Nanobody recognition of a polymer-forming cytoskeletal protein

The target was a polymer-forming cytoskeletal protein from Gammaproteobacteria.

Target sequence: MLRITTLSSSLLLILACGTAAADLGDISKVNRSITVPSAEVAGDVDTVNGSITIEDNAQVRSAETVNGSIRTGDKARLESADTVNGSVRIGADSVVMRDAETVNGSVTLDDRADVQGAVETVNGSITLEAQAHVGAGIATVNGDIDLGADSRVEGGILVDKPGMSWFGANNRKPKIVIGPRATVSGDLVFKREVELFVHESAKLNGKVIGATAKSFAGDRP

Starting nanobody, numbered sequentially along the chain: QVQLQESGGGLVQPGGSLRLSCAASGRIRRFLGMSWFRQAPGKEREFVAVAFRGSDITFYADSVQGRFTVSRDDAKNTVYLQMNSLKPEDTAVYYCAIGRLARLGRFAEYWGQGTQVTVSS

Every structure and effect reported here rests on computer prediction, not measurement.

Mutant 1. The binder's CDR3 received L to I at position 101, R to Y at position 106 and F to L at position 107. L101 had rested on target V103, R106 had formed a salt bridge with target E120, and F107 had lain against target D99 and E101. Predicted binding was reduced, and the starting sequence remained the working design. The mutant could not be placed reliably. Removing the charge that paired with E120 may have contributed.

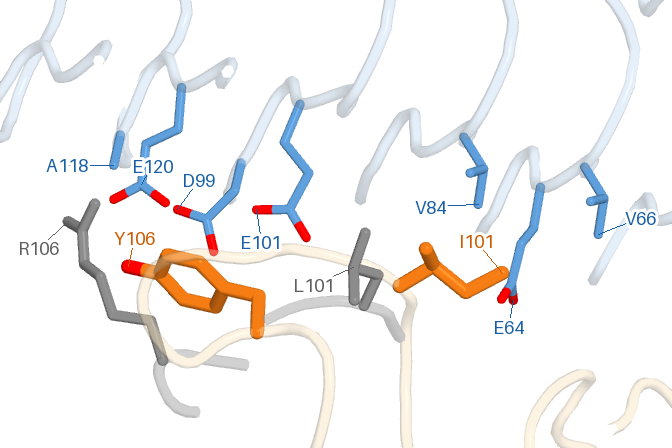
L to I at position 101 and R to Y at position 106 with target V84, E101 and E120, old side chains in gray, new ones in orange and target residues in blue. Dashes in these pictures mark polar contacts in a single prediction; some don't hold up in repeat predictions, and the text doesn't count them.

Mutant 2. L to S at position 32 was paired with I to T at position 57. In CDR1, L32 had packed against target E64, T65 and V66, while I57 in CDR2 had grazed target V66, N67, V84 and N85. The pair was computed to be unfavorable and was dropped. No dependable pose emerged, but smaller, polar side chains would plausibly cover the target's valines less well.

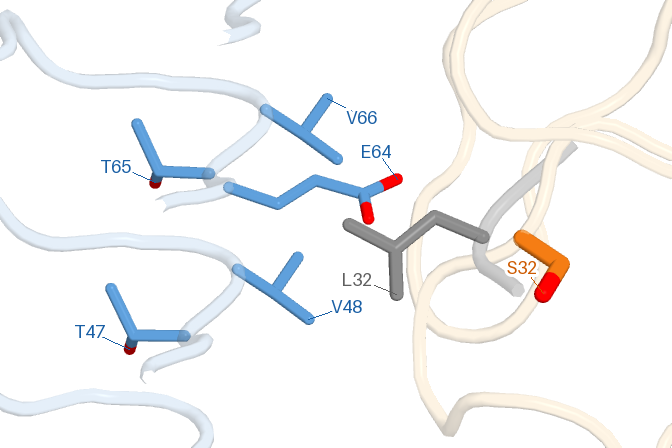
L to S at position 32, laid onto the earlier pose beside target E64, T65 and V66.

Mutant 3. The mutations were S to A at position 55, I to Y at position 57 and L to Y at position 104. The old contacts were light: S55 with target V48, V66 and N67, I57 around target V66 and V84, and L104 of CDR3 with target V122. Predicted binding was reduced, so none was kept. Two bulky rings may have been hard to accommodate, though the pose was too uncertain to tell.

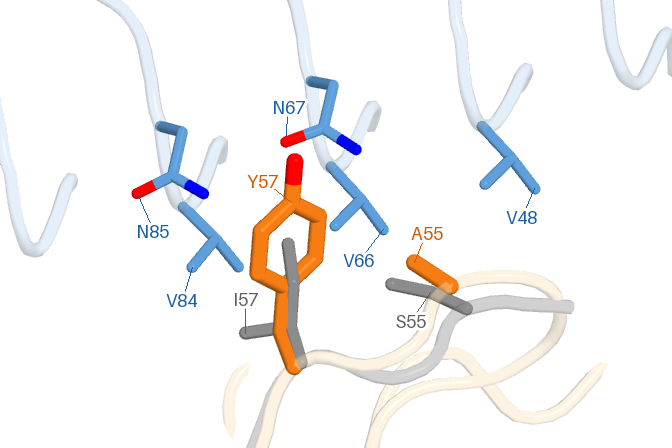
I to Y at position 57 and S to A at position 55, laid onto the earlier pose with target V48, V66 and V84.

Mutant 4. F to S at position 52 accompanied F to Y at position 107. F52 in CDR2 had covered target V84, and F107 had met target D99 and E101. This combination was computed to be strongly unfavorable and was discarded. It gave no trustworthy pose. Loss of the ring over V84 was a plausible cause, although the mutations were not separated.

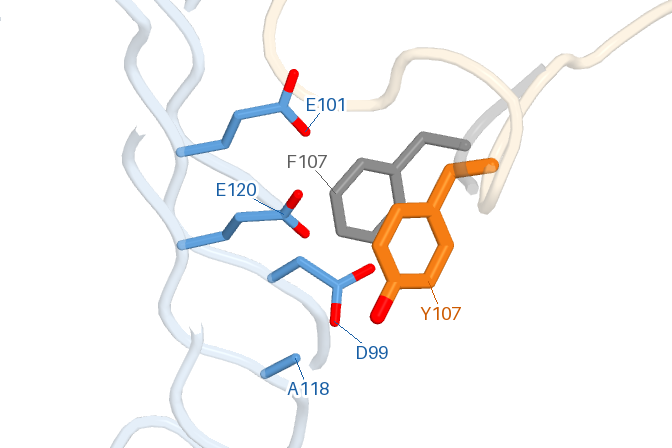
F to Y at position 107, laid onto the earlier pose with target D99, E101 and E120.

Mutant 5. This mutant carried F to Y at position 52, L to V at position 101 and G to L at position 105. F52 had touched target V84 and L101 target V103, while G105 in CDR3 had no regular partner. Predicted binding was improved, and this became the working design. Y52 spanned target V66 and V84, V101 lay against target D82, T83 and V84, and L105 reached target W166. Binder A102 gained contact with target E101, while binder F107 lost its packing. Broader nonpolar coverage probably helped, though no mutation could be credited alone.

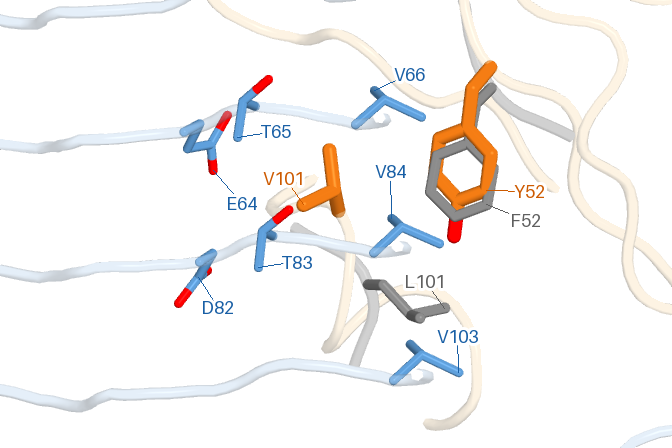
L to V at position 101 and F to Y at position 52, with target V66, D82, V84 and V103.

Mutant 6. L to F at position 32, Y to W at position 52 and F to L at position 59 were combined. L32 had contacted target D46 and E64, Y52 target V66 and V84, and F59 of CDR2 target V84 and V103. Predicted binding was greatly reduced, and the mutant was set aside. In a shifted pose, F32 met target E64 and V66, W52 target V84 and V103, and L59 target W166. Binder R100 lost its salt bridge to target D99. Redistributing side-chain bulk may have spoiled the fit over the valines.

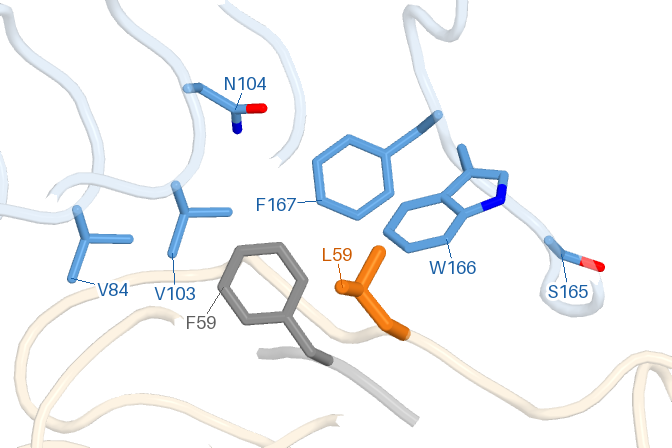
F to L at position 59, with target V84, V103 and W166.

Mutant 7. The sole mutation was I to V at position 57, where isoleucine had packed against target V66, V84 and N85. It was computed to be favorable and was carried forward. V57 retained only the contact with V66, so added packing did not explain the gain. A shorter side chain that remained nonpolar may have fitted more easily.

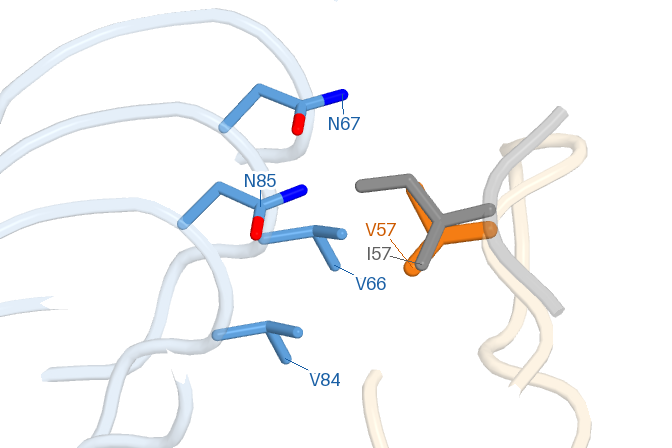
I to V at position 57, with target V66, V84 and N85.

Mutant 8. CDR3 received R to Y at position 100 and A to G at position 108. R100 had made a hydrogen bond to target S80 and a salt bridge to target D82, whereas A108 had no lasting contact. Predicted binding was improved, and both entered the working design. Y100 only brushed target E101, and G108 remained unengaged. The binder shifted, bringing its L32, Y52 and V57 onto target D82, V103 and V84, respectively, while giving up contacts with target V66 and M164. The new seating may have outweighed the lost salt bridge.

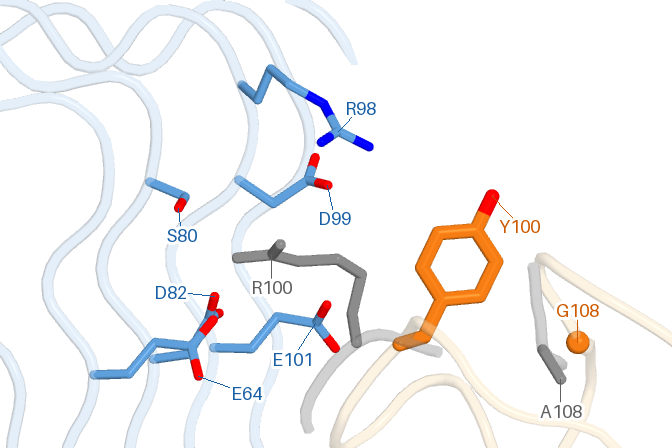
R to Y at position 100 and A to G at position 108, with target S80, D82 and E101.

Mutant 9. D to G at position 56 altered a CDR2 residue with no consistent target contact. The mutation was computed to be unfavorable and was not retained. G56 also lacked a partner, but the pose moved: binder Y52 returned to target V66, and the three contacts just described as gains disappeared. Glycine may have acted indirectly by loosening the loop.

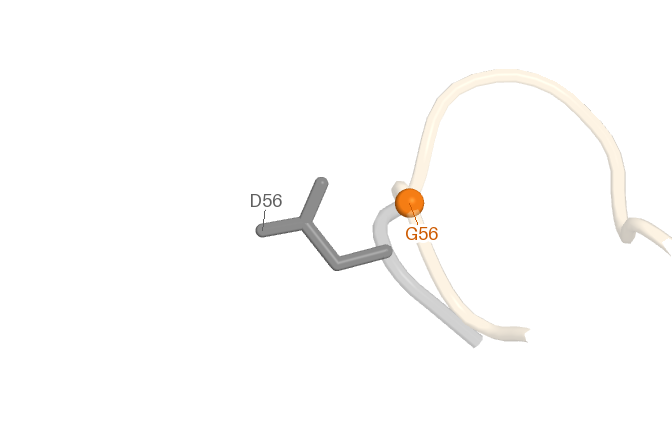
D to G at position 56, with the old binder laid onto the new pose and no target residue close enough to draw.

Mutant 10. Y to F at position 100 came with R to H at position 103. Y100 had skimmed target E101, while R103 had formed salt bridges with target D99, E101 and E120 and a backbone hydrogen bond to E101. Predicted binding was sharply reduced, leaving the working design as it was. The pose changed, and F100 packed against target D82 and E101 through V103, but H103 made only glancing contacts. Histidine, shorter and mostly neutral, probably could not replace arginine in this acidic cluster.

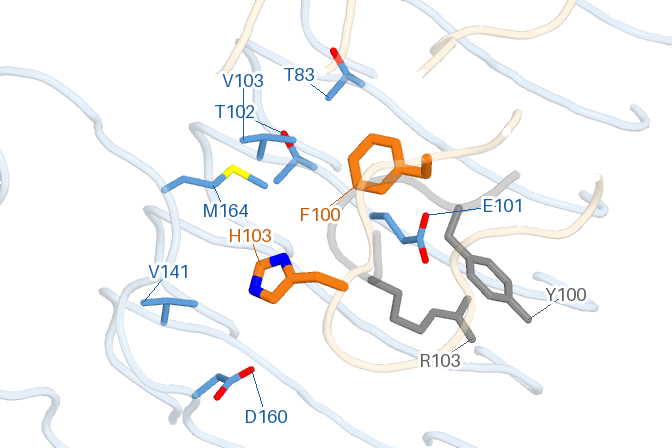
R to H at position 103 and Y to F at position 100, with target E101, V103 and V141.

Mutant 11. The mutations were R to L at position 30, L to Y at position 32 and Y to I at position 100. R30 in CDR1 had lightly touched target E64, L32 had packed against target E64, D82 and V84, and Y100 had grazed target E101. The set was computed to be highly unfavorable and was dropped. With the binder repositioned, L30 met target E64 and V66 and I100 met target E101, but Y32 had no stable contact. Losing the leucine's packing at position 32 may have cost more than the new contacts supplied.

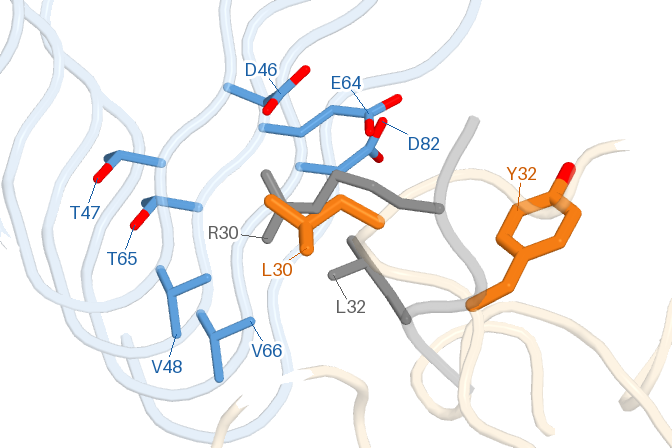
R to L at position 30 and L to Y at position 32, with target E64, V66 and D82.

Mutant 12. L to G at position 104 removed a side chain that had no persistent target contact in the working design. Predicted binding was greatly reduced, and leucine stayed. G104 was likewise unengaged, but binder V57 and F59 lost their packing on target V84 and V122, respectively, and binder Y60 lost its backbone hydrogen bond to target W166. Leucine may therefore have supported a CDR3 shape on which other contacts depended.

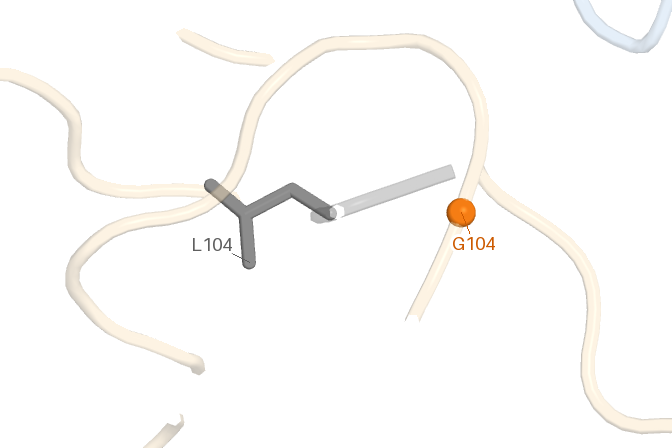
L to G at position 104, with no target residue near enough to show.

Mutant 13. R to W at position 53 replaced a CDR2 arginine that had just reached target V48 and V66. The mutation was computed to be very unfavorable and was discarded. No reliable pose was available to explain this, though the large indole may have fitted poorly.

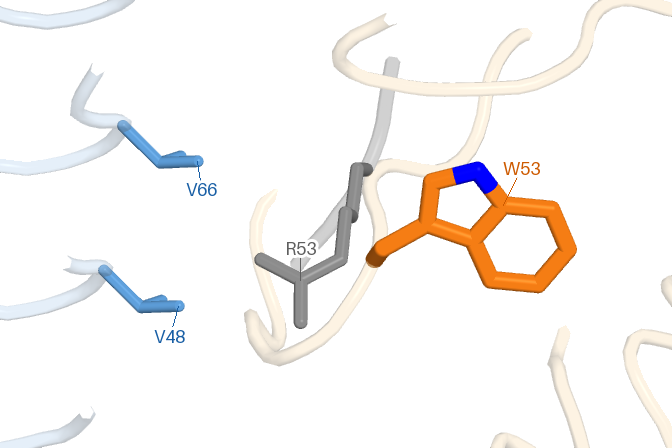
R to W at position 53, with target V48 and V66.

Mutant 14. R to Y at position 53 was joined by F to Y at position 59 and F to D at position 107. R53 had brushed target V48 and V66, F59 had covered target V103, V122 and W166, and F107 had lacked a regular partner. Predicted binding was improved, and all three were kept. Y53 packed against both V48 and V66, Y59 preserved the phenylalanine's contacts, and D107 remained free. Binder R30 gained a salt bridge to target D46, while binder R103 lost one to target E101. Tyrosine may have covered the valines without tryptophan's bulk, but its contribution was not isolated.

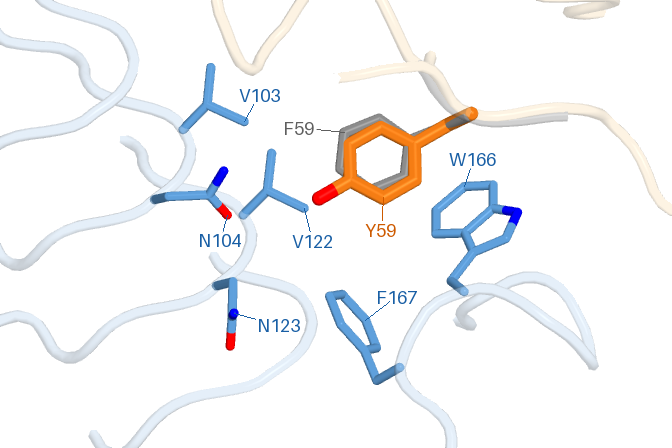
F to Y at position 59, with target V103, V122 and W166.

Mutant 15. This mutant combined L to F at position 32, Y to F at position 52 and E to L at position 109. L32 had contacted target E64, D82 and V84, Y52 had covered target V84 and V103, and E109 in CDR3 had formed a salt bridge with target R98. Predicted binding was much reduced, and the working design stood. F52 kept the same partners, but F32 and L109 were disengaged, and hydrogen bonds to target E101, S165 and W166 were lost elsewhere. The missing leucine packing and charge pair could both have contributed.

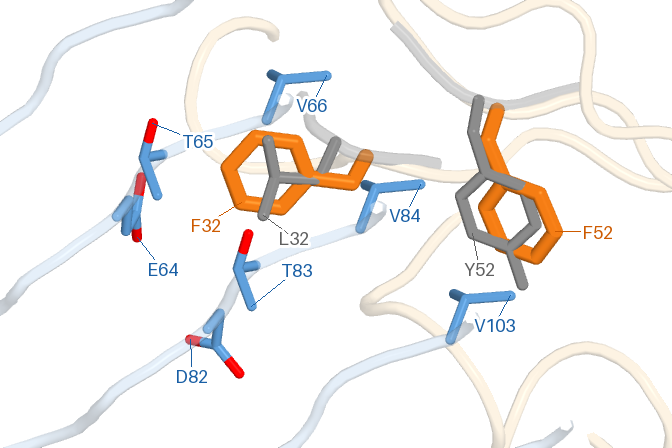
L to F at position 32 and Y to F at position 52, with target E64, D82, V84 and V103.

The best design was mutant 14, which also carried the mutations of mutants 5, 7 and 8. Its interface was modelled with confidence, and its predicted binding was greatly improved over the start.

Final sequence: QVQLQESGGGLVQPGGSLRLSCAASGRIRRFLGMSWFRQAPGKEREFVAVAYYGSDVTYYADSVQGRFTVSRDDAKNTVYLQMNSLKPEDTAVYYCAIGYVARLLRDGEYWGQGTQVTVSS

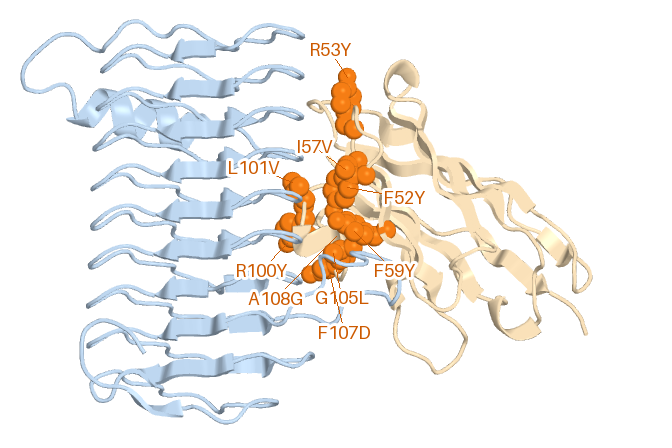
The final complex, with the target pale blue, the binder pale orange and side chains that differ from the start as orange spheres.

The predictions favored nonpolar and aromatic coverage of the target's valines and W166. Binder Y52, Y53 and Y59 together covered target V48, V66, V84, V103, V122 and W166, supported by binder L32 and L105, with compact valines at positions 57 and 101. They also favored complementary charges: binder R103 against target D99 and E120, binder R106 against target E120, binder R30 against target D46, and binder E109 against target R98. Backbone hydrogen bonds tied binder residues 101 to 103 to target E101, while the nanobody's framework held the target loop from G163 to W166.

The predictions disfavored tryptophan at binder position 53 and glycine at positions 56 and 104, even though the latter two lacked stable target contacts. With less certainty, because those mutations came in groups, they also argued against replacing binder L32 with serine or an aromatic residue, removing the rings at positions 52 and 59, and giving up the charges at positions 103, 106 and 109.